# Minibinder variants against the PTS system maltose-specific EIICB component

The target is the PTS system maltose-specific EIICB component from Actinomycetaceae, possibly a single domain of it.

Target sequence: METASLLLQSLGGTSNIQDIEPCMLRIRIEVKSPEKVDDTGLRLPEVLAVVRSGHVIQLVLGAGAGKIALQMLHLCLPHGVSAGTQRSVSHALL

Starting binder: LYEIIEYYKRELRRKGLSRKQIREAIFVALHEAYEIASALRRYFERANGGELTEEQRNLIYLEAEDEIESYLRKVRNKGYTAETSAEFERLFL

Modelled complex:
């Protein structure tokens, strides 16, 4: 939970999140304002690498990525952020 | 991997993207996948104190492949946007 909270803070807060998608060993995050993202804050012990491209930030976390992504999504939901509207194609189309 | 790229080239063409737009989108996807793979390689090599294991190489391949598909799927769904152009220009420069 602390890791997920610190990551969200470094990503510009829950209000800056458009989408969070867990992907095997990493988390793909789309943000509204890339300028609010603090790269240094994203370098937590659990984060193997940070790859940014435009509004997309990808955090490479290894085996724990799915758990952290769910924790991040949970933190977004209690604040009324539309993270529950993430466009997870596999879940929506199954 | 190249099969996924060829598939999405056709899909993006069907969606009306120009050849230039398609090439730029693919370039971004490949670069992002390369950056992910490179980051994972560096991390695993340092953790091992040596070369990658076969399992680590396979994981890196799967992560890179997933990124290419995810990025190109996004472009297919949203089209070529100002964000796409900016992403390409940042990498090209």
């Amino acid at each position: 939970m602390e890791t997920a909270s610190l990551l969200l803070q470094s990503l510009g807060g829950t209000s800056n999140i458009q989408d969070i998608e867990p992907c095997m060993l990493r988390i793909r995050i789309e943000v509204k304002s890339p300028e609010k993202v603090d790269d240094t804050g994203l370098r937590l012990p659990e984060v193997l690498a940070v790859v940014r491209s435009g509004h997309v930030i990808q955090l490479v976390l290894g085996a724990g990525a799915g758990k952290i992504a769910l924790q991040m999504l949970h933190l977004c939901l209690p604040h009324g952020v539309s993270a529950g509207t993430q466009r997870s194609v596999s879940h929506a189309l199954l | 991997l190249y099969e996924i790229i060829e598939y999405y080239k056709r899909e993006l063409r069907r969606k009306g993207l120009s050849r230039k737009q398609i090439r730029e989108a693919i370039f971004v996807a490949l670069h992002e996948a390369y950056e992910i793979a490179s980051a994972l390689r560096r991390y695993f090599e340092r953790a091992n104190g040596g070369e990658l294991t076969e399992e680590q190489r396979n994981l890196i391949y799967l992560e890179a492949e997933d990124e290419i598909e995810s990025y190109l799927r996004k472009v297919r769904n949203k089209g070529y946007t100002a964000e796409t152009s900016a992403e390409f220009e940042r990498l090209f420069l």

All structures and effects on binding described here are computational predictions, not measurements.

1. With K78→Y and E83→T, the variant ranks about level with the starting binder, which remains the working design. Binder position 78, on helix 3, gives up its salt bridge to target E30, while position 83, on helix 4, shifts from target H55 to G54. Neither original contact appears essential.

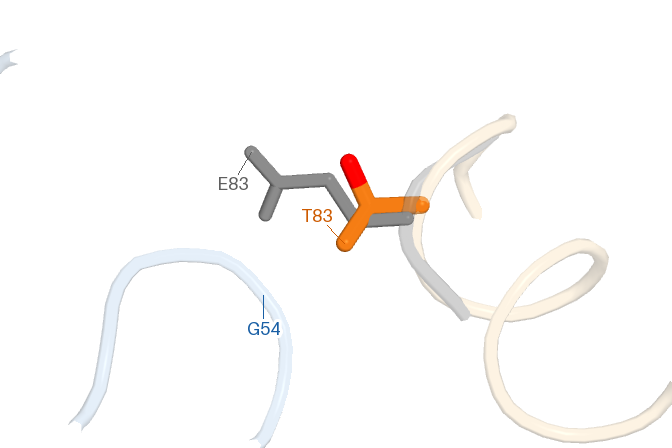
E83→T near target G54, with the old binder overlaid on the new pose, the old side chain in gray, the new one in orange and the target in blue. In every panel, a dashed line is a polar contact in that particular model; the discussion ignores those that don't recur across predictions.

2. E35→Y with E63→D decreases predicted affinity. In the working design, E35 lies against target V51, and E63 touches target M24 and L25, hydrogen-bonds to the L25 backbone and pairs with R26. The variant cannot be placed reliably, so its contacts are unknown. The shorter aspartate may fall short of E63's partners, though the tyrosine could also contribute.

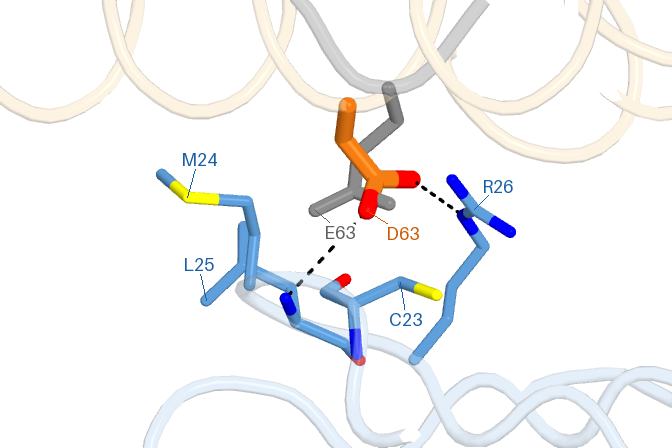
E63→D beside target C23, M24, L25 and R26.

3. The variant carrying I36→T and S70→L ranks lower. Binder I36, on helix 2, rests against target R26, and binder S70 hydrogen-bonds to target R28. No dependable binding mode emerges afterward, but threonine offers less nonpolar surface and a leucine side chain cannot hydrogen-bond, so either change could be costly.

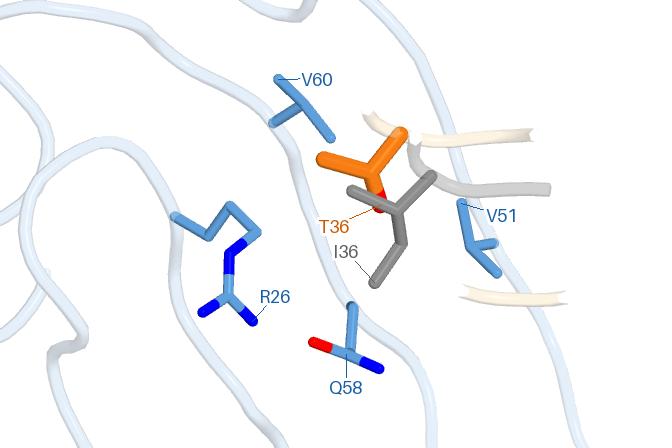
I36→T among target R26, V51, Q58 and V60.

4. Predicted affinity decreases with Y43→R, E67→Q and S70→L. These replace the binder's ring on target L48, its charged partner for target R26 and R28, and its hydroxyl bonded to R28. The new arrangement is uncertain, and the three effects cannot be separated.

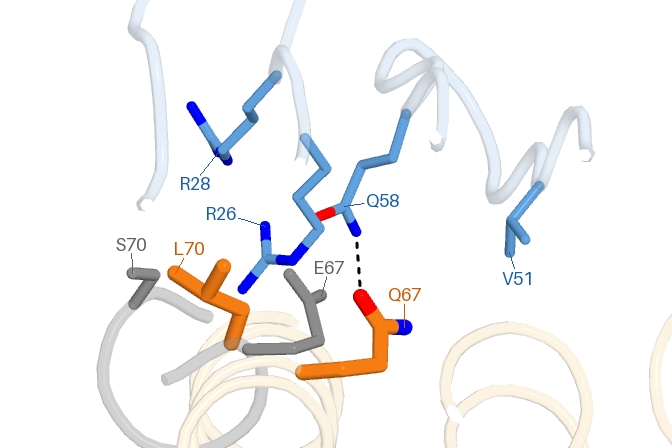
E67→Q and S70→L with target R26, R28, V51 and Q58.

5. E67→A and S70→H increase predicted affinity greatly, and this variant becomes the working design. Binder E67 had salt bridges to target R26 and R28 and a hydrogen bond to Q58, whereas alanine only grazes R26 and Q58. Binder H70 keeps the hydrogen bond to target R28 and adds packing against R28 and V56. Elsewhere, binder I36 reaches target V60, and the backbone of binder E63 bonds to target R26. A small residue at 67 beside a larger polar one at 70 may let the helices settle better on the target's strands, outweighing the lost salt bridges.

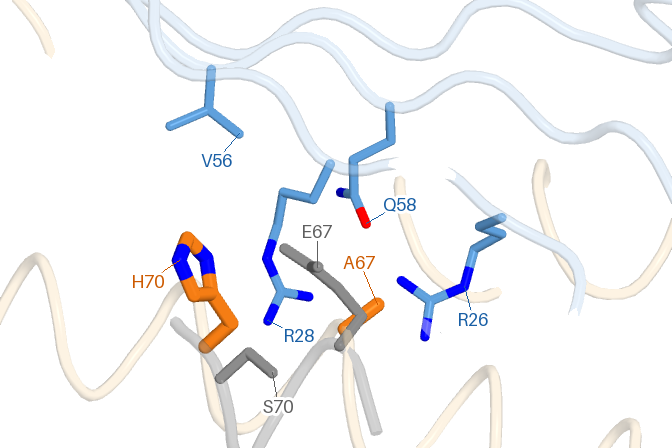
E67→A and S70→H facing target R26, R28, V56 and Q58.

6. Combining E32→Q, I36→E and K74→Y gives a variant that ranks far lower. Its position on the target is unresolved. Beforehand, binder E32 contacts target V51 and S53, and binder K74 only brushes the surface. Binder I36 sits against target R26 and V60, so putting a charge into that packed site is a plausible cause.

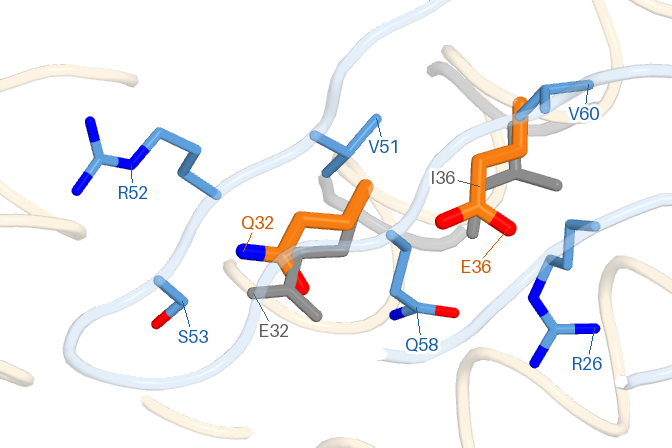
I36→E and E32→Q with target R26, V51, R52, S53, Q58 and V60.

7. A39→I plus L40→Y sharply decreases predicted affinity. Binder A39 meets target L48, and binder L40 fits against target L25 and V60. Both replacements are bulkier and may overfill this hydrophobic patch, although there is no trustworthy complex to confirm it.

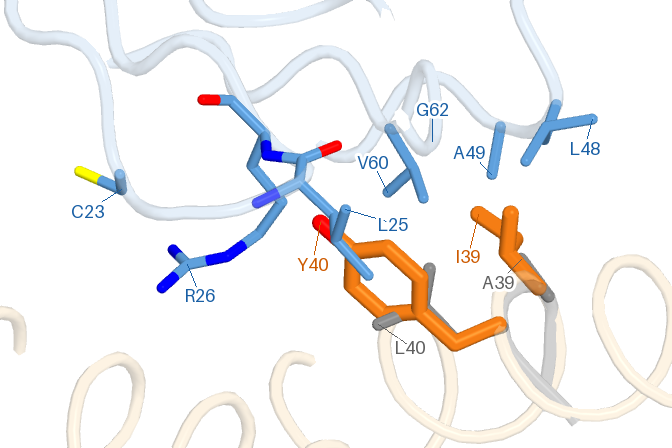
L40→Y and A39→I, overlaid on the earlier design's pose, near target L25, L48 and V60.

8. With I36→V, A67→E and R90→E, the variant ranks much lower and has no well-defined placement. Valine trims the side chain lying on target R26 and V60, while binder R90 had only marginal contact with target R52. The return of glutamate at 67 may crowd the interface, which would agree with variant 5.

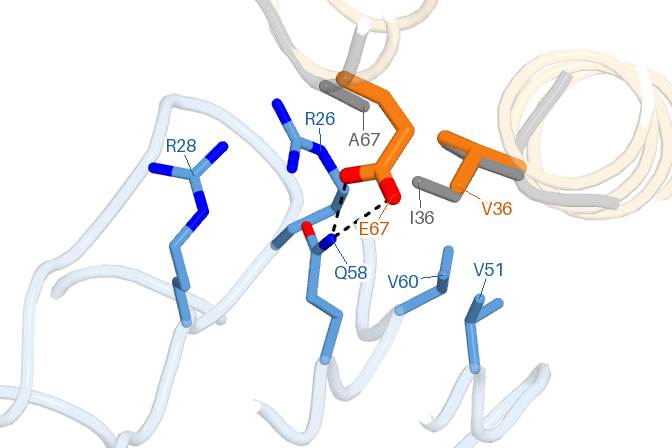
I36→V and A67→E beside target R26, R28, V51, Q58 and V60.

9. I36→R, Y43→G and H70→L bring a large decrease in predicted affinity. In the working design, Y43 covers target L48 and G62 and hydrogen-bonds to the backbone of target A63. Glycine removes that side chain, leucine cannot reproduce the histidine's bond to target R28, and arginine at 36 would approach the like-charged target R26. Any of these could matter, and the variant's own contacts are undetermined.

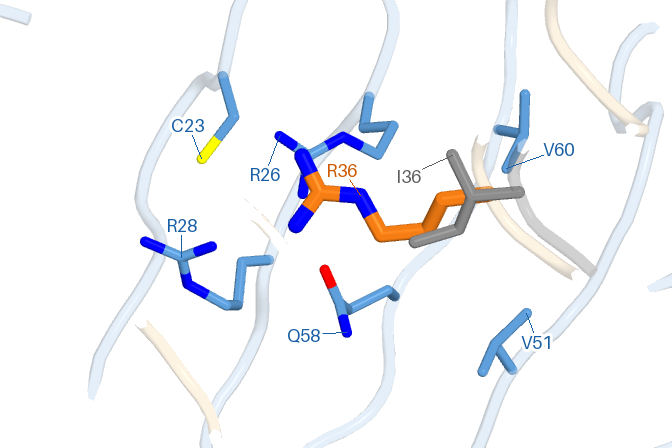
I36→R, superposed on the earlier design's pose, near target R26, R28, V51, Q58 and V60.

10. The E32→R, F44→I and Y71→F variant ranks lower. Binder position 32 stays on target V51 but moves its hydrogen bond from S53 to the R52 backbone. Binder position 44 loses target L25, and binder H70 loses its bond to target R28. These losses seem to outweigh the gains, which include binder F71 resting on target S53 and binder K74 pairing with target E30.

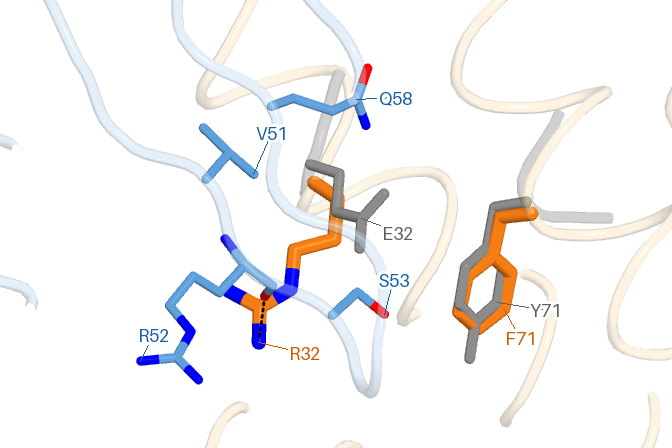
E32→R and Y71→F with target V51, R52, S53 and Q58.

11. Predicted affinity decreases steeply with D66→W, K74→L and E87→N. Binder D66 lies on target M24 and forms salt bridges with R26 and R28, whereas tryptophan only skims M24 and R26. Binder position 74 remains peripheral, and 87 keeps its contacts with target S53 and G54. Lost charge pairing at 66 is therefore the likeliest explanation, despite new hydrogen bonds elsewhere.

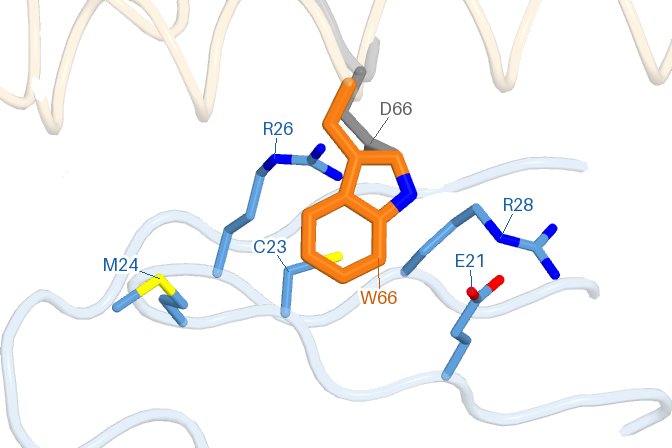
D66→W near target E21, C23, M24, R26 and R28.

12. I4→V, E32→Q and K74→R increase predicted affinity, and all three pass into the working design. Binder position 4 has no stable target contact before or after, and Q32 preserves the contacts with target V51 and S53. The clearest difference is binder R74, which forms a salt bridge with target E30 and lies against V56. Arginine's longer reach may account for the gain.

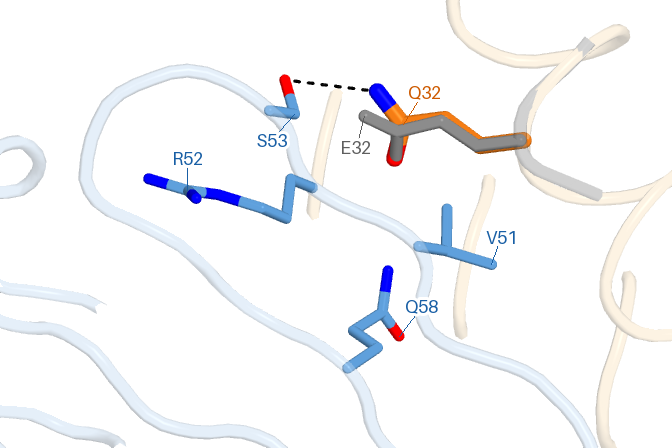
E32→Q beside target V51, R52, S53 and Q58.

13. With E35→F, L40→F and F44→Y, the variant ranks far lower. Binder E35 has little contact with target V51, but binder L40 and F44 both press on target L25, with L40 also on V60. The new geometry is unreliable. As in variant 7, an aromatic ring at 40 may be too large for the space.

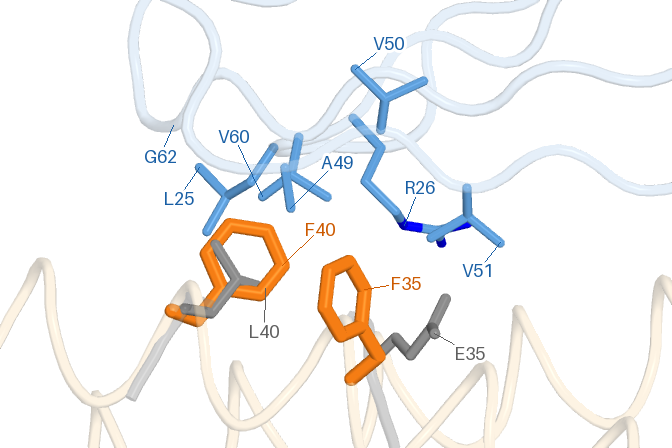
L40→F and E35→F near target L25, R26, V51 and V60.

14. Y43→S, E63→Y and R74→K strongly decrease predicted affinity, leaving no convincing bound arrangement. The binder loses its ring on target L48 and G62, its acid at target M24, L25 and R26, and the arginine that reaches target E30. Disturbing several anchors at once probably explains the result.

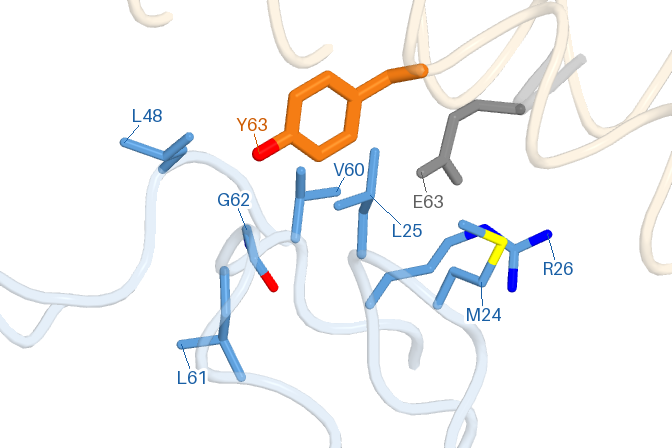
E63→Y with target M24, L25, R26, L48 and V60.

15. The variant with L62→K, E63→P and A67→L ranks much lower. Binder L62 and A67 touch the target only lightly, so suspicion falls first on position 63. Proline there removes the carboxylate paired with target R26 and may distort helix 3, though the complex is too uncertain to show this.

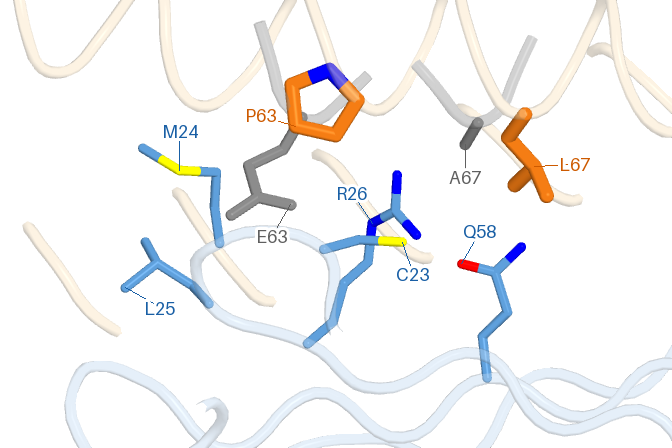
E63→P and A67→L beside target C23, M24, L25, R26 and Q58.

16. A67→L together with H70→E greatly decreases predicted affinity. Leucine makes no more contact with target R26 and Q58 than alanine does. Binder E70 stays against target R28 but hydrogen-bonds to Q58 instead. Binder Q32 loses its bond to target S53, and binder I36 and L59 no longer pack against target R26 and L25, respectively. Extra bulk at 67 or the new charge at 70 may shift how the helices sit.

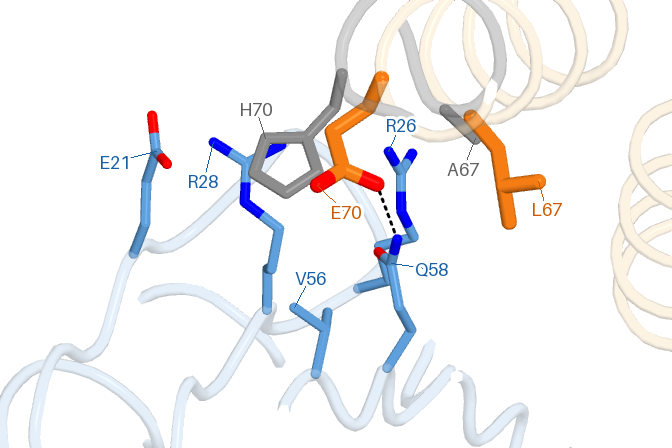
H70→E and A67→L facing target E21, R26, R28, V56 and Q58.

17. With Q32→Y, E35→V and H70→K, the variant ranks higher and becomes the working design. Binder Y32 trades the hydrogen bond to target S53 for packing and stays on target V51, which binder V35 now covers too. Binder K70 no longer hydrogen-bonds to target R28 but lies along it and forms a salt bridge with target E21. Better coverage of V51 and the new charge pair plausibly offset the loss of binder D66's salt bridge to R28.

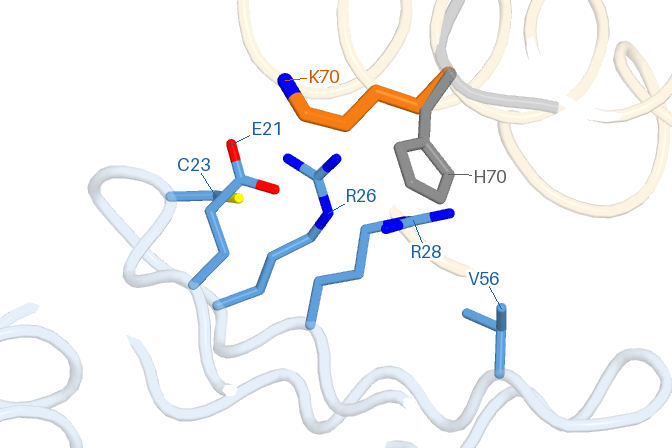
H70→K near target E21, C23, R26, R28 and V56.

Variant 17 is the best design overall, ranking far higher than the start, with a confidently predicted interface. Its net mutations are I4→V, E32→Y, E35→V, E67→A, S70→K and K74→R.

Final binder: LYEVIEYYKRELRRKGLSRKQIREAIFVALHYAYVIASALRRYFERANGGELTEEQRNLIYLEAEDAIEKYLRRVRNKGYTAETSAEFERLFL

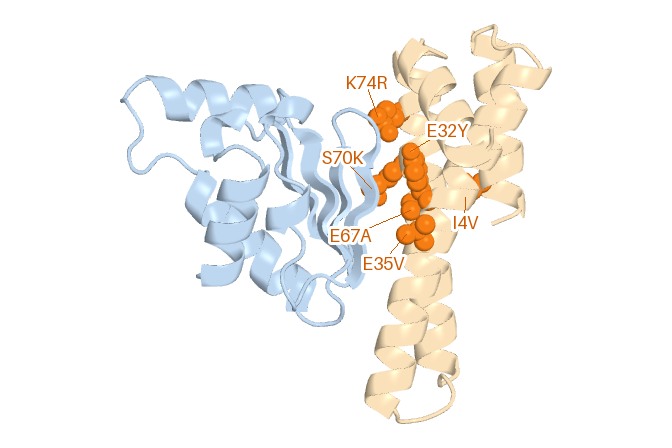
The final complex, with the target pale blue, the binder pale orange and side chains that differ from the start as orange spheres.

Every variant changes several residues, so preferences at single positions are inferences. On binder helix 2, the predictions favor a closely fitted hydrophobic face: Y32 and V35 over target V51, I36 and L40 over target V60, A39 and Y43 over target L48, and F44 on target L25. On helix 3, they favor acids at 63 and 66 for target R26, a small residue at 67, lysine at 70 for target E21, and arginine at 74, which ends up against target S53 and V56. Binder E83 and E87, on helix 4, add hydrogen bonds at target G54 and S53.

The predictions disfavor variants with shorter or charged residues at binder position 36, extra bulk at 39, 40 or 67, or leucine or glutamate at 70. They also argue against giving up the rings at 43 and 44 or replacing E63 or D66.